# Nanobody variants against a CdiI immunity protein

The target is a CdiI immunity protein domain-containing protein from Erwiniaceae.

Target sequence: MKSFIKALHVWRIKRRYAFTGILLQAYFFDDFDIYGDTVEEIVASYRECYKDNYNLLRAEVEELLLLPDSELAERMALLAENQFDPELWGETWRSFLLRVLAALE

Starting nanobody, numbered sequentially along the chain: EVQLQASGGGFVQPGGSLRLSCAASGYTSSGGARGWFRQAPGKEREFVSAIATGGGVVTYYADSVKGRFTISRDNSKNTVYLQMNSLRAEDTATYYCAPIRPFGDPRRASAYKYWGQGTQVTVSS

This is the structural model for those sequences.
């Protein structure tokens, strides 16, 4: 029962922020050396690939930025599958998402 | 495919200094992270130092090199340097540089995708 409820919670977060998940997993983690070295370069590559619908990513990021920091960090850790953390590089999840949002404008 | 070129190795006496360079071939990049690992004969590859640029510049050092080695970055040349001072025999190894996955933990080998060619550092009297 408890493990099913937790799995459903994780599934809902990943479904709700699916484009954010794609950005993190496909662009930042799996293939970062193809798309660039900086947040701005990687997001620009995403924007070119998804030029007809990158607004969907922007909407997810705007929604995430409305969350309090602790809740934001929890959801971003789930989306990143605990594979990387901006704090190791002197950023926060909030400052990272603000850079993503700026690169999508 | 990304190609990083490690260079600057050589033969040096104990107490001496060397500066290693890690330059990206064919790329111009102003951000990201690069790290140094080293491997001595018969030993596993071990972390040495890393420099990461996110919201600011963060540097990392293995305990064995703290106070003796300094990592730095020249963005205009897209090159990372490792200044190695007070060298000891146990610093003898092949030194590798590699890019680090964005926001990965620089001290873990799993955060590095490619290792490239290394440069030999030999410290002997």

All structures and binding effects described here are predicted by computation rather than measured in a laboratory.

## F103Y

In the binder's CDR3, F103 lies against target V39, F84, D85, P86, W89 and F96, with a backbone hydrogen bond to D85. The F103Y variant is predicted to bind better and becomes the running best. Tyrosine keeps these contacts and adds a hydrogen bond to target E91. Its hydroxyl probably accounts for the gain, reaching a polar partner while the ring stays in hydrophobic surroundings.

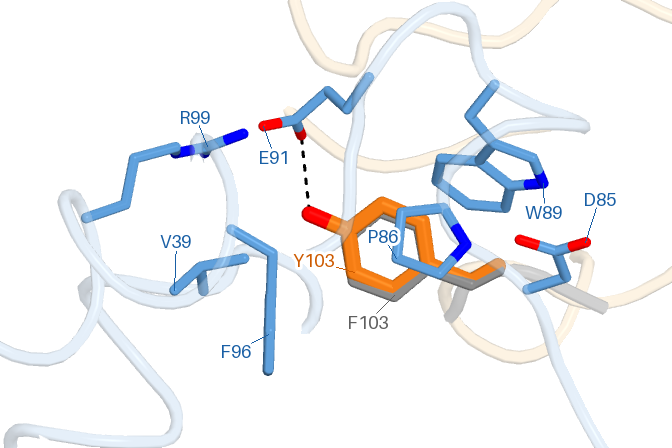
F103Y near target W89, E91 and F96, with the old side chain in gray, the new one in orange and target residues in blue. Each close-up shows one of several predicted models, with close polar atoms joined by dashes; the description keeps to bonds found in a majority of the models.

## G32V/I100Y

Binder G32, in CDR1, grazes target D37, T38 and W89, while I100, in CDR3, rests against W89. This pair is best regarded as a large downgrade to predicted binding and is discarded. The model cannot place the variant reliably on the target. Added bulk near W89 may be responsible, but the two edits cannot be separated.

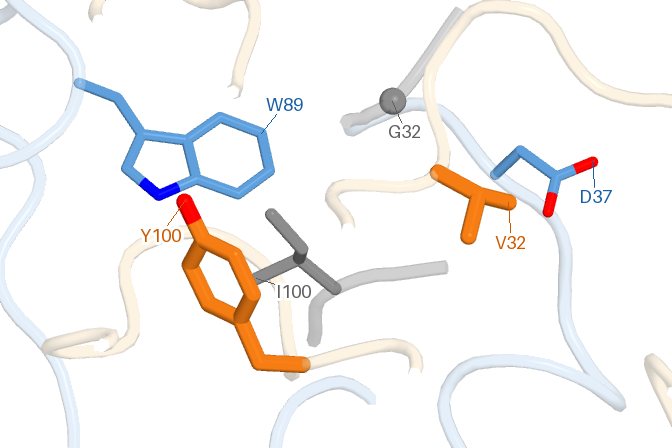
G32V/I100Y with target D37 and W89.

## V58W

Binder V58, in CDR2, also contacts target W89. Against the target, V58W makes for a worse binder in the prediction, so valine stays. The new tryptophan touches target W89 and G90 and forms a hydrogen bond to the W89 backbone. These added contacts do not explain the loss.

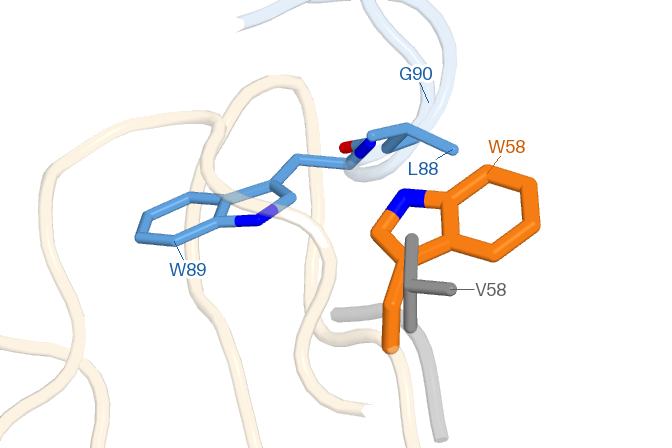
V58W beside target L88, W89 and G90.

## Y103W

Binder Y103 occupies the hydrophobic site around target F84 and F96, with hydrogen bonds to D85 and E91. The Y103W edit greatly decreases predicted affinity and is rejected. Tryptophan reaches target F28 but forms neither hydrogen bond. Binder R101 also loses its bond to the target F29 backbone, and binder Y114 loses contact with target D33. The larger ring probably shifts the way CDR3 sits.

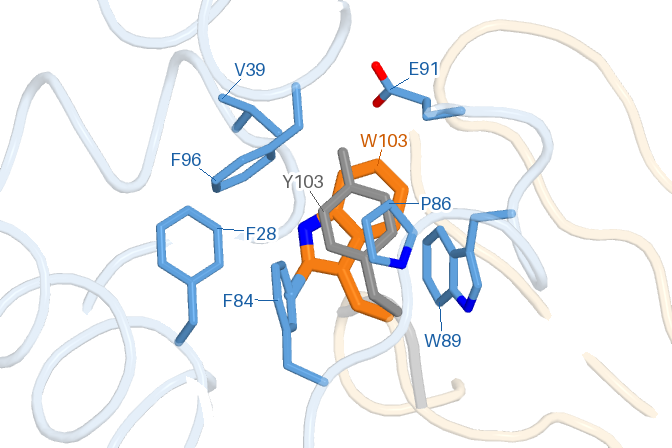
Y103W among target F28, F84, W89, E91 and F96.

## Y27E/S29H

In the binder's CDR1, Y27 lies against target D37 and hydrogen-bonds to it, while S29 bonds to target D37 and E41. The modelled interaction is essentially unaffected by Y27E/S29H, and the running best stands. E27 makes no lasting contact and H29 only brushes target E41, although binder K113 gains a salt bridge to target D37. Either the CDR1 bonds contribute little or the new bridge offsets their loss.

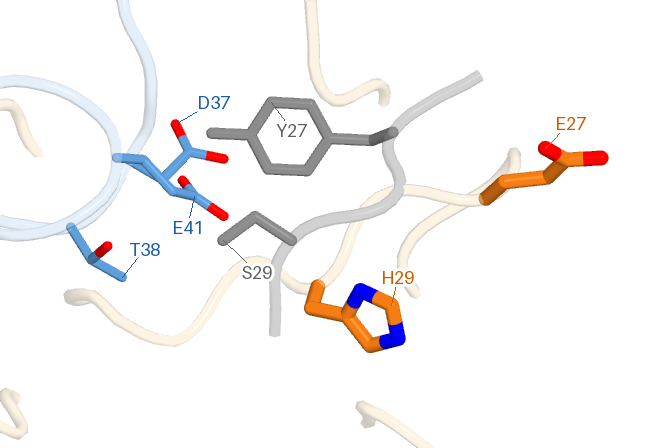
Y27E/S29H near target D37, T38 and E41.

## G54E

Binder G54, in CDR2, makes only slight contact with target W89, E91 and R99. The G54E variant is predicted to bind worse and is set aside. Glutamate does form a salt bridge with target R99. However, it also brings a long, negatively charged side chain near target E91, and repulsion or crowding may outweigh the bridge.

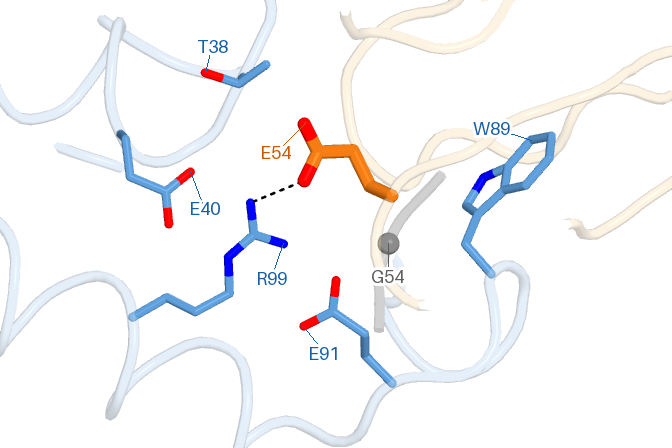
G54E with target W89, E91 and R99.

## A52M/I100R

Binder A52, in CDR2, and I100, in CDR3, both rest against target W89. The A52M/I100R pair amounts to a large downgrade to predicted binding and is not kept. No dependable binding arrangement emerges. Methionine could crowd the tryptophan, and arginine puts a charge into a hydrophobic contact, so either edit could be responsible.

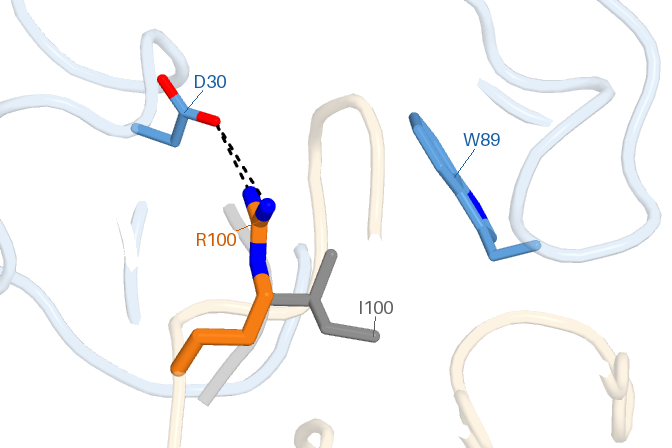
The I100R edit of this pair, with target D30 and W89.

## G104F

Binder G104, in CDR3, hydrogen-bonds through its backbone to target W89. G104F makes for a roughly unchanged binder in the prediction, and the running best remains as it is. Phenylalanine preserves the bond and adds contacts with target F29 and F84. Among other shifts, binder R101 and P102 lose contact with target F32, and binder D105 with target L88. The gains and losses may cancel.

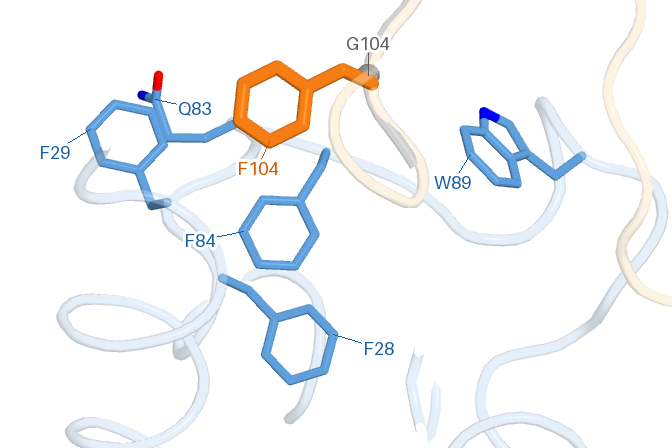
G104F near target F28, F29, F84 and W89.

## S29R

Binder S29 hydrogen-bonds to target D37 and E41. The S29R edit does not appreciably alter predicted affinity and is not adopted. Arginine might complement these acidic residues, but it only skims them. Together with Y27E/S29H, this suggests that the serine's hydrogen bonds are dispensable, perhaps because water competes well for them.

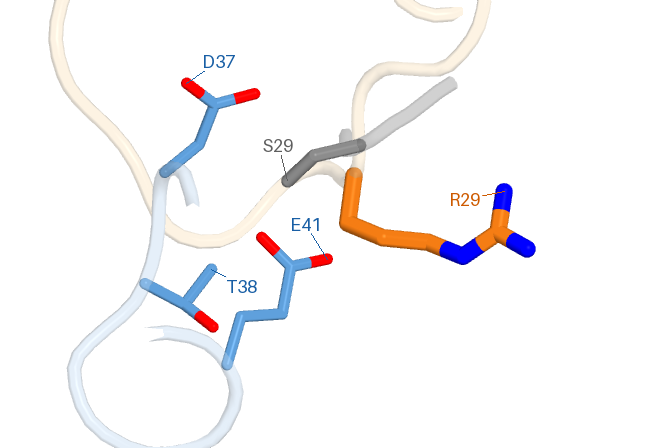
S29R beside target D37, T38 and E41.

## P102I/G104F

In the binder's CDR3, P102 contacts target F28 and F32, and G104 makes its backbone bond to target W89. The modelled interaction benefits from P102I/G104F, and this variant becomes the running best.

I102 keeps target F28 and exchanges F32 for T38, V39 and W89, while F104 again meets F29 and F84. Binder K113 gains a salt bridge to target D37, whereas binder D105 and Y114 lose their contacts with target L88 and D33, respectively. Since G104F alone is neutral, the gain appears to require P102I, either by itself or in cooperation with F104. Isoleucine may fill this hydrophobic surface more fully than proline.

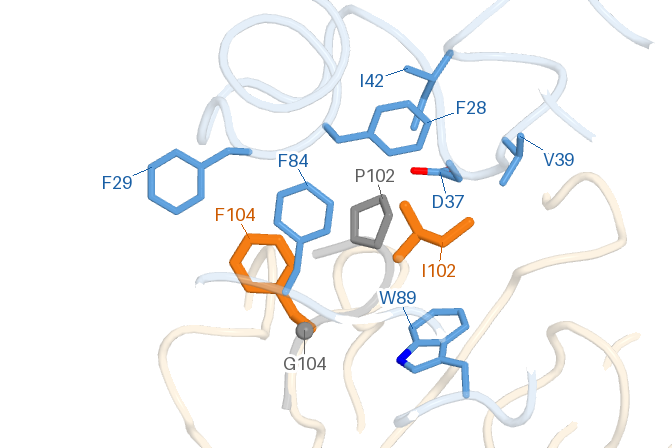
P102I/G104F with target F28, F29, V39, F84 and W89.

## Y103F

Binder Y103 retains its hydrophobic contacts and its hydrogen bond to target E91 in the remodelled loop. The Y103F variant is predicted to bind worse, so tyrosine stays. Phenylalanine touches the same target residues but cannot bond to E91, and binder F104 loses contact with target F84. This reversal supports the inference that the hydroxyl matters.

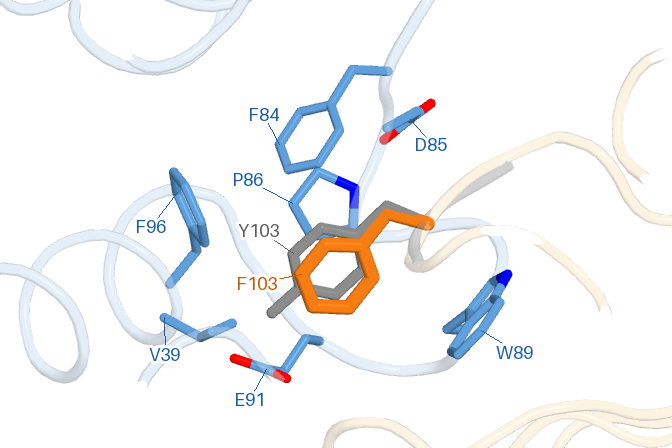
Y103F among target V39, F84, W89, E91 and F96.

## I100L/Y103R

Binder I100 lies against target W89, and Y103 fills the adjoining hydrophobic site. Taken together, I100L/Y103R is a large downgrade to predicted binding and is dropped. The variant's position on the target becomes uncertain. Replacing an aromatic ring with a charge among hydrophobic residues is a plausible cause, but leucine's different branching may also matter.

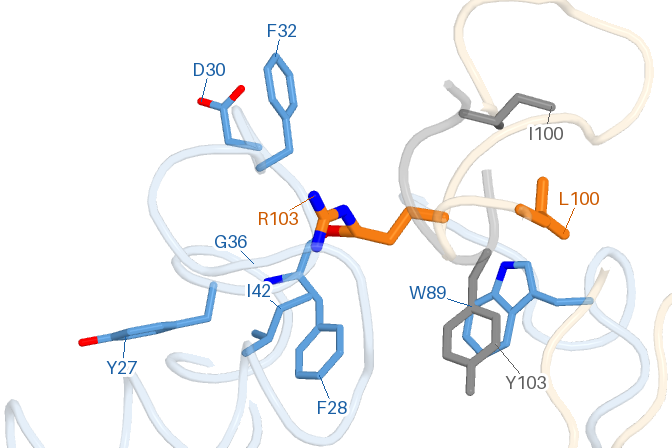
I100L/Y103R with target F28, F32 and W89.

## G54S

In the running best, binder G54 forms a backbone hydrogen bond with target W89. G54S makes for a better binder in the prediction and becomes the new running best. Serine lies against W89 and hydrogen-bonds to target E91 and R99. The backbone of binder G55 also gains a bond to E91, although binder I102 loses contact with target V39. A small, uncharged hydroxyl can both donate and accept hydrogen bonds, which probably suits these oppositely charged partners.

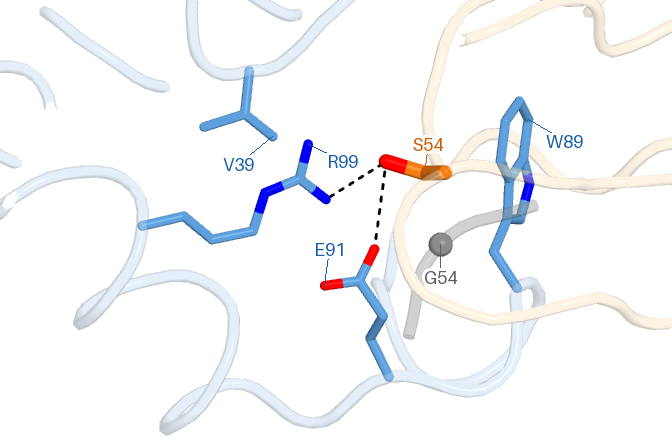
G54S beside target W89, E91 and R99.

## I102N

Binder I102 contacts target F28, T38 and W89. The I102N edit sharply decreases predicted affinity, and isoleucine is retained. Asparagine gives up these contacts for a hydrogen bond to the target D37 backbone. The bond from binder G55 to target E91 and the salt bridge from binder K113 to target D37 also disappear. Because the two side chains are similar in size, the result suggests that this position needs hydrophobic character.

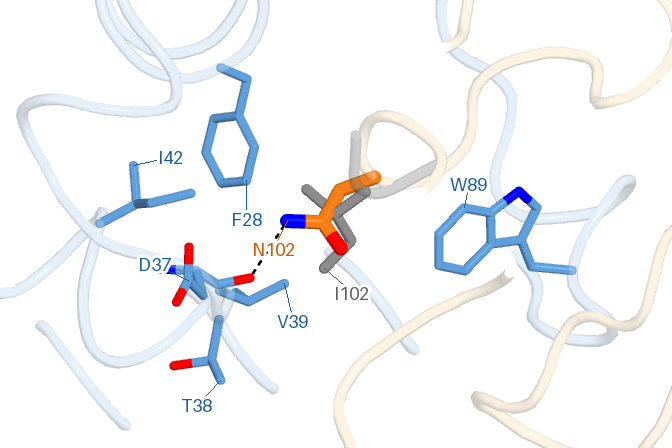
I102N near target F28, D37, T38 and W89.

## S54N/D105N

Binder S54 touches target W89 and bonds to E91 and R99, while D105, in CDR3, only grazes target L88. The modelled interaction suffers greatly with S54N/D105N, and neither edit is kept. Both asparagines reproduce the previous contacts, and the only evident loss is the bond from binder G55 to target E91. That hardly explains so large a decline, which cannot be assigned to either edit alone.

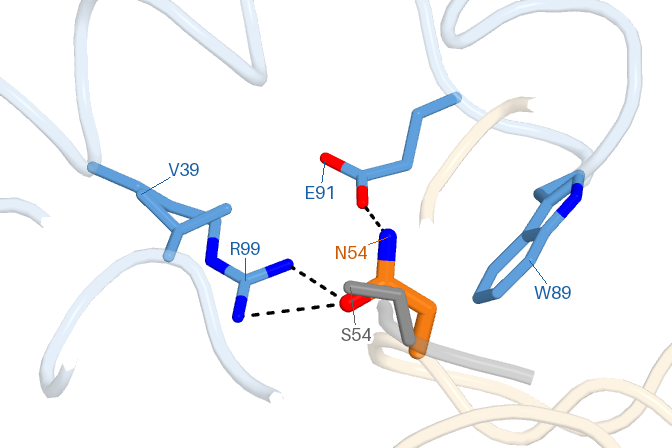
The S54N edit of this pair, with target W89, E91 and R99.

## S54T

Binder S54 uses its hydrogen bonds to engage target E91 and R99 beside W89. The S54T variant is predicted to bind worse, so serine stays. Threonine still touches W89 but makes neither hydrogen bond, and binder G55 loses its bond to E91. The extra methyl group probably prevents the hydroxyl and neighboring backbone from adopting the required geometry.

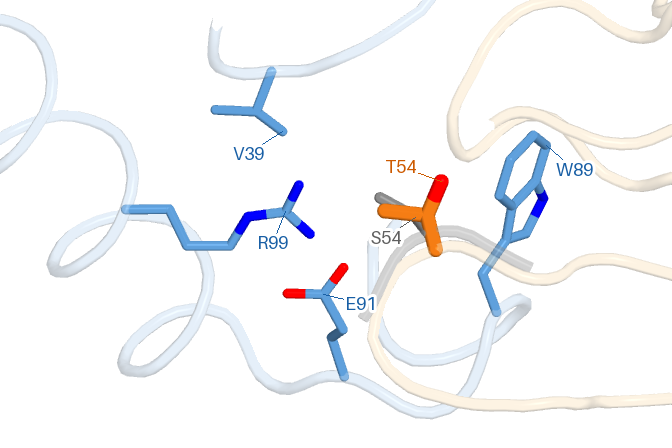
S54T beside target V39, W89, E91 and R99.

## The resulting design

The best design overall carries G54S/P102I/Y103/F104 in place of the starting residues, through the edits F103Y, P102I/G104F and G54S. It is predicted to bind far better than the starting nanobody, and its interface is modelled with confidence.

Final sequence: EVQLQASGGGFVQPGGSLRLSCAASGYTSSGGARGWFRQAPGKEREFVSAIATSGGVVTYYADSVKGRFTISRDNSKNTVYLQMNSLRAEDTATYYCAPIRIYFDPRRASAYKYWGQGTQVTVSS

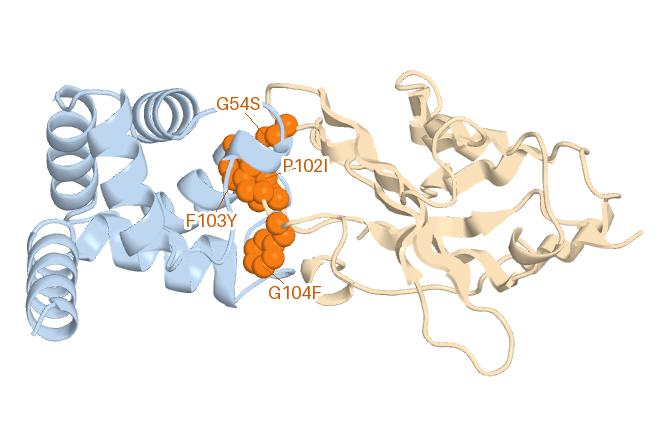
The whole final complex, with the target in pale blue, the binder in pale orange and side chains that differ from the start as orange spheres.

## What the predictions favor

The interface centers on target W89, which is surrounded by binder A33, A52, S54, V58 and CDR3 residues 100 and 102 to 104. The predictions favor tyrosine at binder position 103, with its ring among target V39, F84, P86, W89 and F96 and a hydrogen bond to E91. They favor hydrophobic isoleucine at 102, against target F28, in company with phenylalanine at 104, which reaches target F29 and F84 but brings no gain alone. At 54 they favor serine, small and neutral enough to engage both target E91 and R99.

Binder Y60 and R101 add hydrogen bonds to the target backbone, and binder K113 forms a salt bridge with target D37, although none of these three is varied. Binder positions 27 and 29 appear tolerant of the substitutions tried.

The predictions argue against tryptophan at binder positions 58 and 103, asparagine at 102, and glutamate or threonine at 54. Retaining A52 and I100 is prudent, although the evidence comes only from paired edits. Around target W89, a close fit appears to count for more than added bulk or charge.